Engineer: The target is the phosphonate metabolism protein PhnH from an unclassified Synechococcus: MSKAYGPTPGLAEKQSQQVFRALVRALSYPGRLESFPARSLRQAFRLIGLTLVDGNVGVWAPSWLLSDLRGQDPRPVALEAADFVFAEQLESLPAGPDSLLALKRGTHLEPEAGATLILGAPLGRGSPVLLRGPGIAGEIQLAVGLPSLFWQLRSQILAYPLGVDILLTDGPQVVGLPRSVEVGGWAMS

The starting nanobody, numbered sequentially along its chain, is: QVQLQESGGGLVQAGGSLRLSCAASGFTVSSYIMGWYRQAPGKEREFVAWISSGGTTAYADSVKGRFTISRDNAKNTVYLQMNSLKPEDTAVYYCARLPSFKPGDKAYWGQGTQVTVSS

The two are predicted to dock like this:
Amino acid sequence: MSKAYGPTPGLAEKQSQQVFRALVRALSYPGRLESFPARSLRQAFRLIGLTLVDGNVGVWAPSWLLSDLRGQDPRPVALEAADFVFAEQLESLPAGPDSLLALKRGTHLEPEAGATLILGAPLGRGSPVLLRGPGIAGEIQLAVGLPSLFWQLRSQILAYPLGVDILLTDGPQVVGLPRSVEVGGWAMS
Amino acid sequence: QVQLQESGGGLVQAGGSLRLSCAASGFTVSSYIMGWYRQAPGKEREFVAWISSGGTTAYADSVKGRFTISRDNAKNTVYLQMNSLKPEDTAVYYCARLPSFKPGDKAYWGQGTQVTVSS
């Protein structure tokens, strides 16, 4: 009788569509804070993982998330080989922010092989940066709680079409930083 | 040669106002993201405001509503109008040409101007 097998098919299907649509919007309209149907960072990671991760992709993620995704047949791999990287904050990565330099950026034959980084960060506050690129009318500012070192390292790993796509989330919101987006206005002190 | 020269700092009473100027040479301010940062003794340099080439502005939460960044393109000069000053605003204020959209761009800093707000 307690066999409700998790969410009813209709609810799980609706939630999955909500999540996918939010991710598509975040990458299509970079720098815009999109509402996400999660109340916490870990719930957001779980929902994103259930949507994006399966046995055909390599993933680097916290052990709690790999455990929660068991039904997706996740394939844990080294950071340098991962298609999807989940980090609750920059410091969760093996070398902190410098781990950005280790992520797959794709090749000219397969630029799509670059990693997607799902990173926890405060949204709507912090020192603002300025974004420009496809999907942005003119320029847009974005405030996230990430250090200038993050922006510096991101700028170093991009050589379009090579690079990394980044999704930032605080749980209730998500924002996209696809590799095509240029960022200015950050400064190392 | 990129050069930034701040001026307009000084001593002011709490609640007062001050306008900082940043005269730039070697480049056109309207083509870059220009900003103001500040550093109090014993603290790290912190963001105050920037203005983009397109005129978009941003401010630190601690100064929103009190400070205004602007520029005069004819004088190649950036300003920081500081109103309702508090003792916590005491710092050396630095003008900067901030990294723009080019990969590998860097910040260029002025020498700084002291602002002291007495209670």

Analyst: Every structure and outcome here is a computed prediction, with no lab measurement behind it.

Engineer: Is the S52N, T56W, D105L mutant predicted to bind worse than the start, our first template?

Analyst: Yes, far worse. In the template, binder Ser52 and Thr56 in CDR2 both hydrogen-bond to target Glu139, while Asp105 in CDR3 grazes target Trp186. The mutant has no reliable pose, so disruption of those bonds is only a plausible cause.

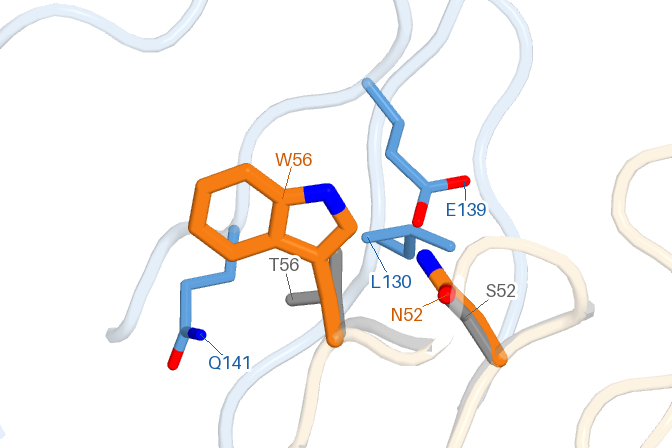
T56W and S52N overlaid on the template's pose, with old side chains gray, new ones orange, and target Leu130, Glu139 and Gln141 blue. Throughout, dashed lines are the polar contacts of just the one model drawn; the text follows the consensus of the predictions, so the two can differ.

Engineer: Is W50M predicted to strengthen or weaken binding?

Analyst: Neither, so the template stays. In CDR2, methionine keeps tryptophan's packing against target Pro128, Val129 and Leu130, but loses the Gln141 contact and a hydrogen bond to the Pro128 backbone. Hydrophobic coverage may suffice in this template.

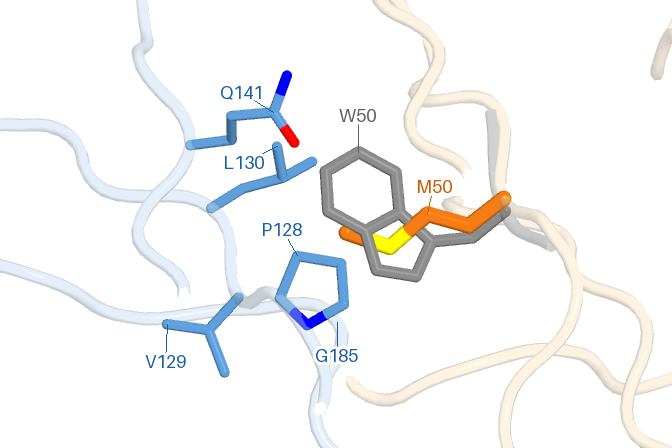
W50M beside target Pro128, Val129, Leu130 and Gln141.

Engineer: Evaluate the effect of S100D on affinity.

Analyst: Predicted affinity increases, and S100D joins the template. Both side chains at this CDR3 position only brush target Val183 and Gly184, so local contacts don't explain it. Elsewhere, binder Thr56 gains packing against target Leu130 and Glu139.

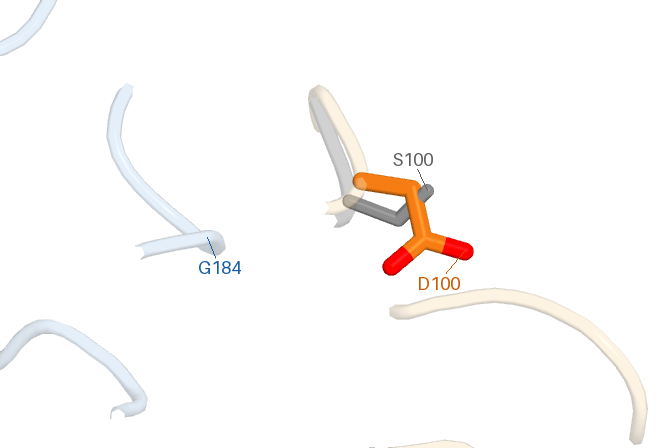
S100D near target Gly184.

Engineer: Is S52G expected to bind worse than the template?

Analyst: Yes, far worse, with no dependable pose. Binder Ser52 rests against target Leu130 and hydrogen-bonds to Glu139. Glycine removes the hydroxyl and may also loosen CDR2.

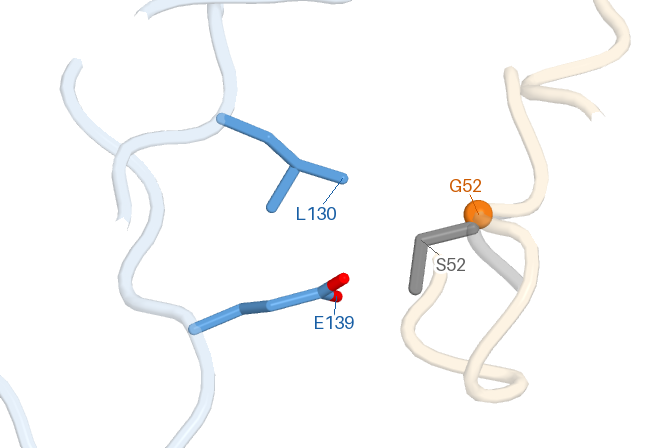
S52G beside target Leu130 and Glu139.

Engineer: Does A58T strengthen or weaken predicted binding?

Analyst: It weakens it. Threonine keeps alanine's contact with target Pro128 and adds a hydrogen bond to Gln141. However, its CDR2 neighbours Trp50 and Thr57 lose their hydrogen bonds to those same residues, suggesting that the branched side chain disturbs their fit.

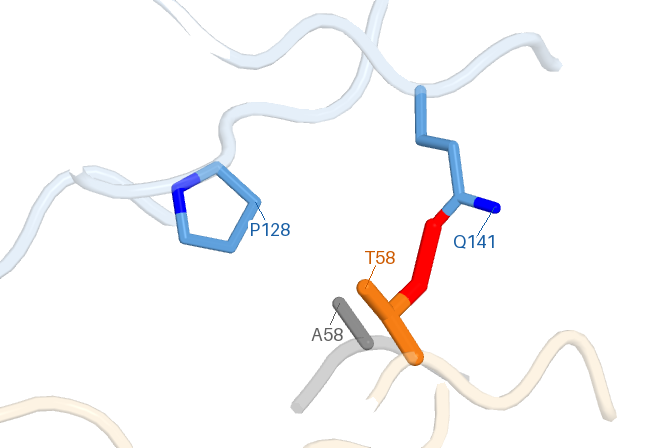
A58T beside target Pro128 and Gln141.

Engineer: What does A107S do to affinity?

Analyst: Modelled affinity rises, and the replacement is kept. Alanine in CDR3 only skims target Ala187 and Met188, whereas serine hydrogen-bonds to the Met188 backbone. Binder Trp109 gains a bond to that backbone too, so the pair may secure the target's tail.

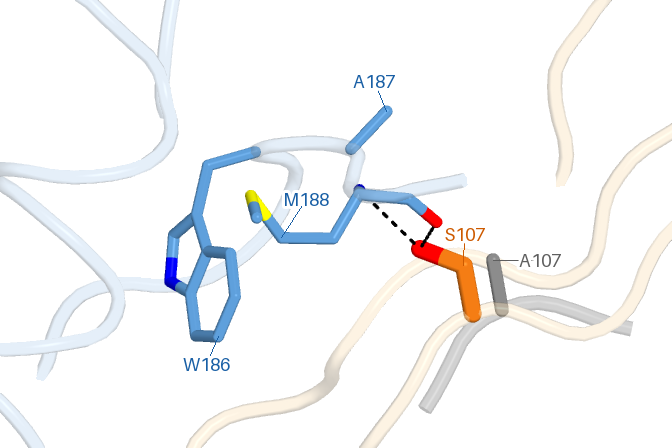
A107S beside target Trp186, Ala187 and Met188.

Engineer: Is the I33S, T56S, S107A mutant worse than the template?

Analyst: Yes, predicted binding is far worse. Binder Ile33 in CDR1 lies against target Leu130, Gly184 and Gly185, which serine hardly reaches. Binder position 56 loses its hold on target Glu139, and position 107 its bond to target Met188. Any of these losses could contribute.

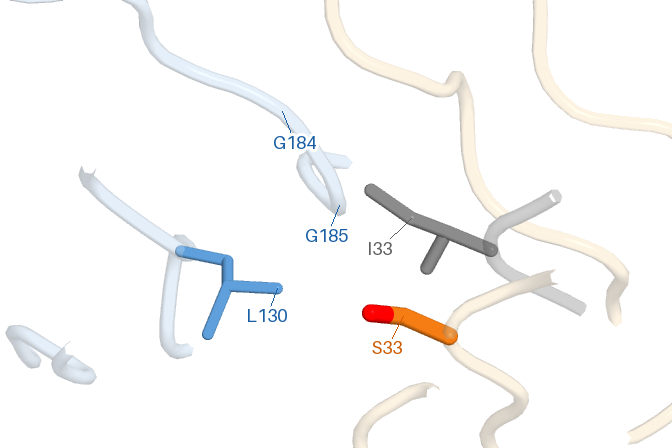
I33S beside target Leu130, Gly184 and Gly185.

Engineer: Is K102P predicted to strengthen or weaken binding?

Analyst: Neither, and it is not adopted. The CDR3 lysine has no lasting target contact, and proline only grazes target Glu182. A new hydrogen bond from binder Ser53 to target Arg132 brings no evident benefit.

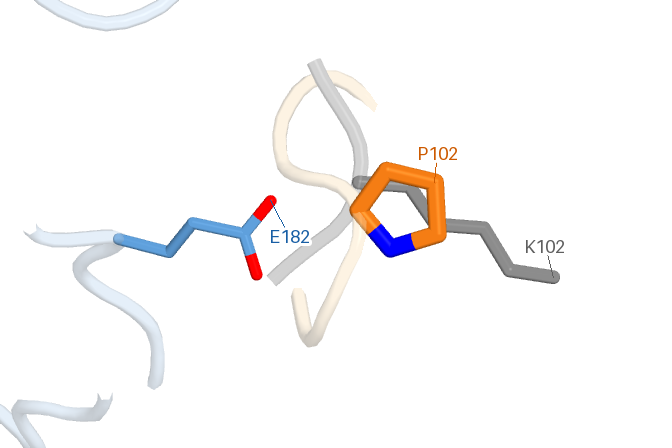
K102P near target Glu182.

Engineer: Evaluate I33Q, P99Y and F101A together.

Analyst: Predicted affinity falls sharply, and no convincing pose emerges. Besides altering Ile33, this replaces binder Pro99, whose backbone bonds to target Gly185, and binder Phe101, which covers target Leu130 to Arg132 and Glu182 to Gly184. Lost hydrophobic packing is a likely cause, though no single replacement can be blamed.

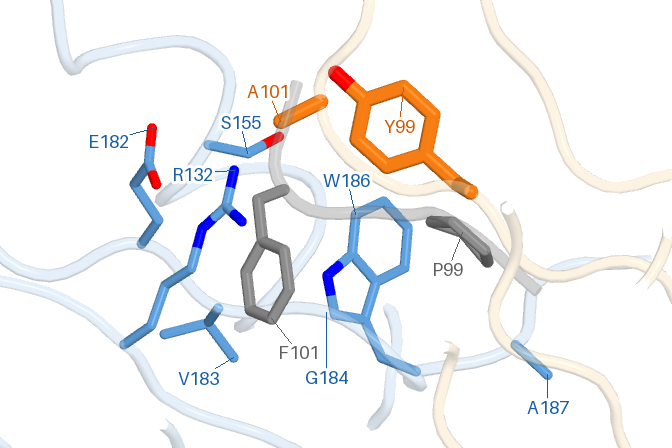
F101A and P99Y overlaid on the template's pose, near target Arg132, Glu182, Val183 and Trp186.

Engineer: On the current template, is W50M predicted to bind worse?

Analyst: No, they're comparable, and Trp50 stays. Methionine again gives up the bond to target Pro128 while covering Pro128 to Leu130, and now also reaches target Gly185.

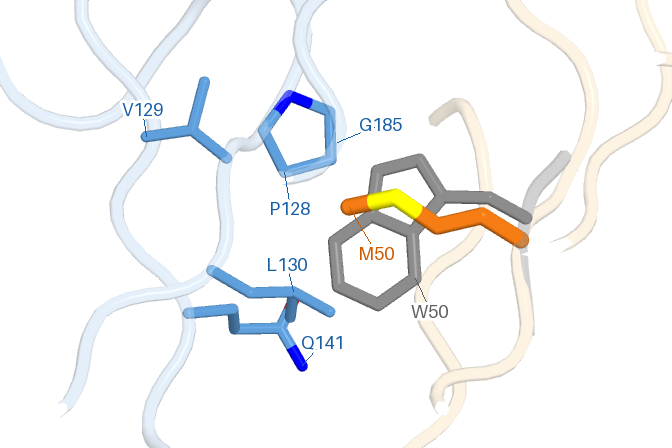
W50M beside target Pro128, Leu130 and Gly185.

Engineer: Do A58M, L98I and D100W together strengthen or weaken binding?

Analyst: They are predicted to weaken it greatly. In the template, binder Ala58 meets target Pro128, binder Leu98 meets target Gly185 and Ala187, and binder Asp100 makes little contact. Added bulk or lost charge could matter, but the mutant's placement is too uncertain to tell.

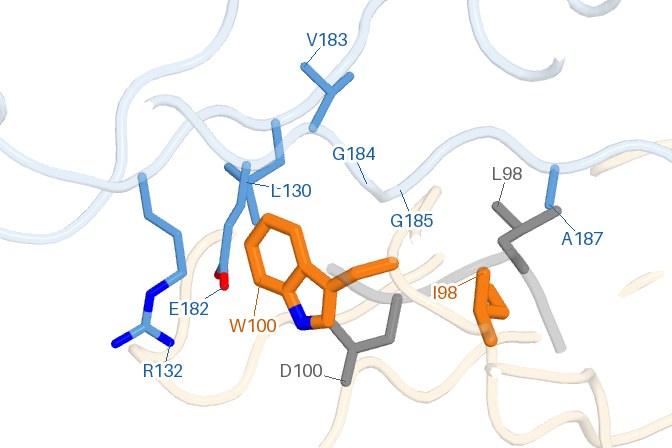
D100W and L98I near target Arg132, Gly184, Gly185 and Ala187.

Engineer: How does G54R affect affinity?

Analyst: Computed affinity increases, so Arg54 enters the template. Glycine in CDR2 scarcely reaches target Glu139, while arginine lies against both Glu139 and Arg132. The added packing and nearby acid may outweigh repulsion between the two arginines.

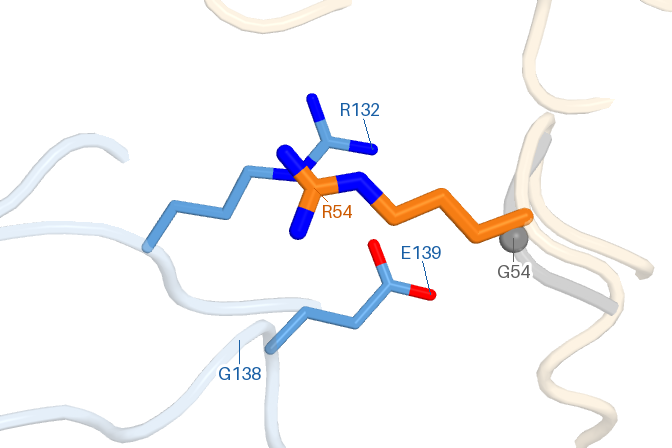
G54R beside target Arg132, Gly138 and Glu139.

Engineer: Is the A58S, F101D, S107L mutant expected to bind worse?

Analyst: Yes, far worse, without a trustworthy pose. It alters the binder's contact with target Pro128, swaps the binder's Phe101 ring for a charge, and removes the hydroxyl that bonds to target Met188. Their separate costs are unknown.

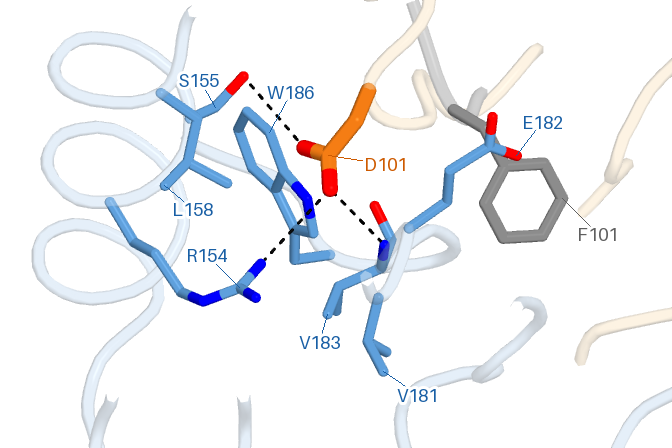
F101D near target Ser155, Leu158, Val183 and Trp186.

Engineer: Do R54K, L98I and F101Q strengthen or weaken predicted binding?

Analyst: They weaken it greatly. Binder Lys54 keeps target Glu139 but loses Arg132, binder Ile98 adds target Trp186, and binder Gln101 retains only target Glu182 and Val183. Reduced packing at 54 and 101 may be responsible, and a new salt bridge from binder Asp100 to target Arg132 doesn't compensate.

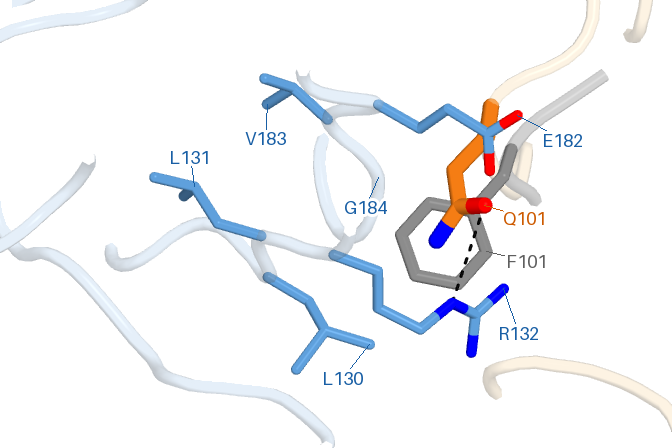
F101Q beside target Leu130, Arg132, Glu182 and Val183.

Engineer: Evaluate W50T, D100L and F101W together.

Analyst: Expected affinity drops steeply, and the binder has no well-defined placement. Threonine probably covers less of target Pro128 to Leu130, leucine removes a favored aspartate, and tryptophan may not fit phenylalanine's site. These effects can't be separated.

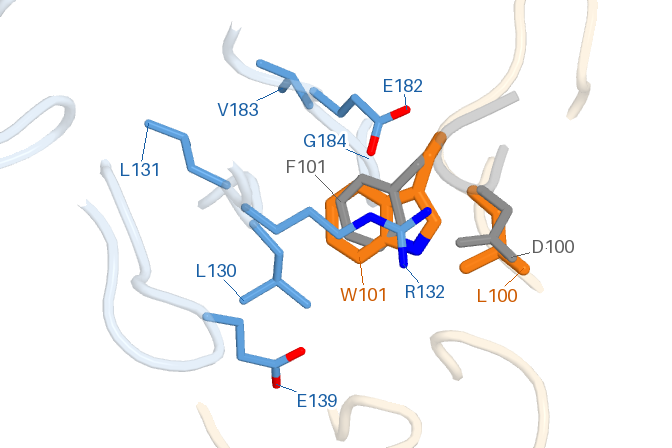
F101W and D100L near target Leu130, Arg132 and Glu182.

Engineer: With Arg54 in the template, is W50M predicted to bind worse?

Analyst: Yes, worse. As before, methionine loses the target Pro128 bond and Gln141 contact while reaching Gly185. The contacts don't explain why that trade now costs something.

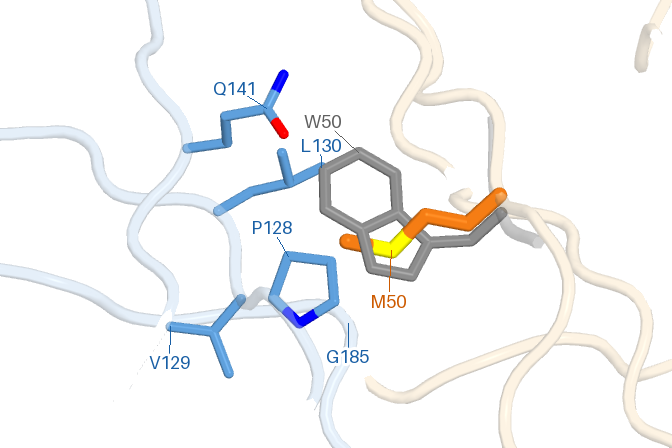
W50M beside target Pro128, Gln141 and Gly185.

Engineer: Do W50D, R54Y and F101K strengthen or weaken binding?

Analyst: Predicted binding is much weaker, with no reliable pose. Binder Trp50 and Phe101 both touch target Leu130, and burying charges there is probably costly. Losing the binder's arginine beside target Glu139 may also contribute.

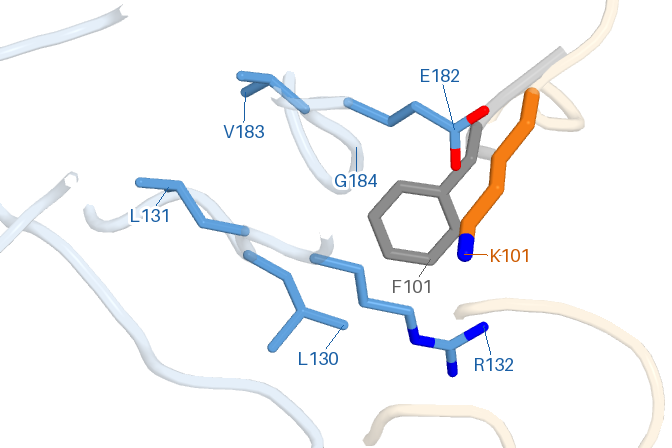
F101K overlaid on the template's pose, near target Leu130, Arg132 and Glu182.

Engineer: Evaluate K102P, P103Y and G104S together.

Analyst: Predicted affinity increases, and all three are kept. This CDR3 stretch only brushes target Ser155 in the template. In the mutant, binder Pro102 and Tyr103 press against target Glu182, with a hydrogen bond from the tyrosine, while binder Ser104 has no steady contact. Binder Asp100 forms a salt bridge with target Arg132, and binder Phe101 shifts from target Leu130 and Leu131 toward Ser155. K102P alone is neutral on an earlier template, so the credit stays with the group.

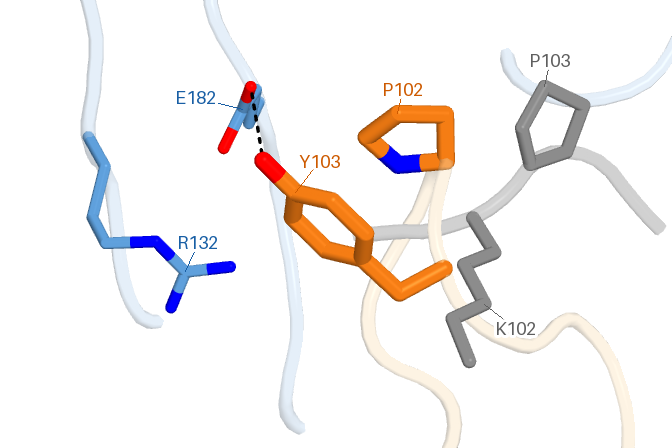
P103Y and K102P near target Arg132 and Glu182, with the old binder overlaid on the new pose.

Engineer: Which design is best overall?

Analyst: The one carrying G54R, S100D, K102P, P103Y, G104S and A107S, predicted to bind far better than the start: QVQLQESGGGLVQAGGSLRLSCAASGFTVSSYIMGWYRQAPGKEREFVAWISSRGTTAYADSVKGRFTISRDNAKNTVYLQMNSLKPEDTAVYYCARLPDFPYSDKSYWGQGTQVTVSS

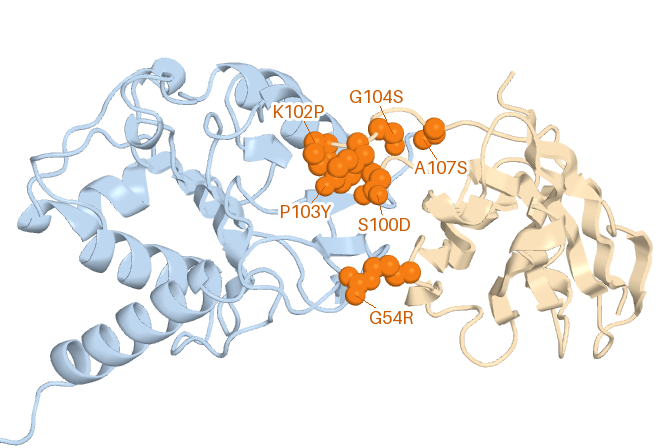
The final complex, with the target pale blue, the binder pale orange and side chains that differ from the start as orange spheres.

Engineer: What does this target want from a binder?

Analyst: The predictions favor hydrophobic cover over target Pro128 to Leu130 and Gly184 to Ala187, supplied by binder Ile33, Phe47, Trp50, Leu98 and Pro99. They also favor keeping binder Phe101, which ends up against target Ser155, Leu158 and Trp186. Every mutant replacing it fares far worse, though none changes it alone.

Around that core, they favor polar partners: binder Ser52 and Thr56 hydroxyls and a long Arg54 at target Glu139, acidic binder Asp100 near target Arg132, and binder Pro102 and Tyr103 at target Glu182. Serine is preferred to alanine at binder position 107, although its bond to target Met188 is not evident in the final complex.

In the binder, the predictions argue against glycine at 52, threonine in place of the small Ala58 and, less directly, charges at 50 or 101. Methionine at 50 is tolerated only in some templates, so tryptophan is the safer choice.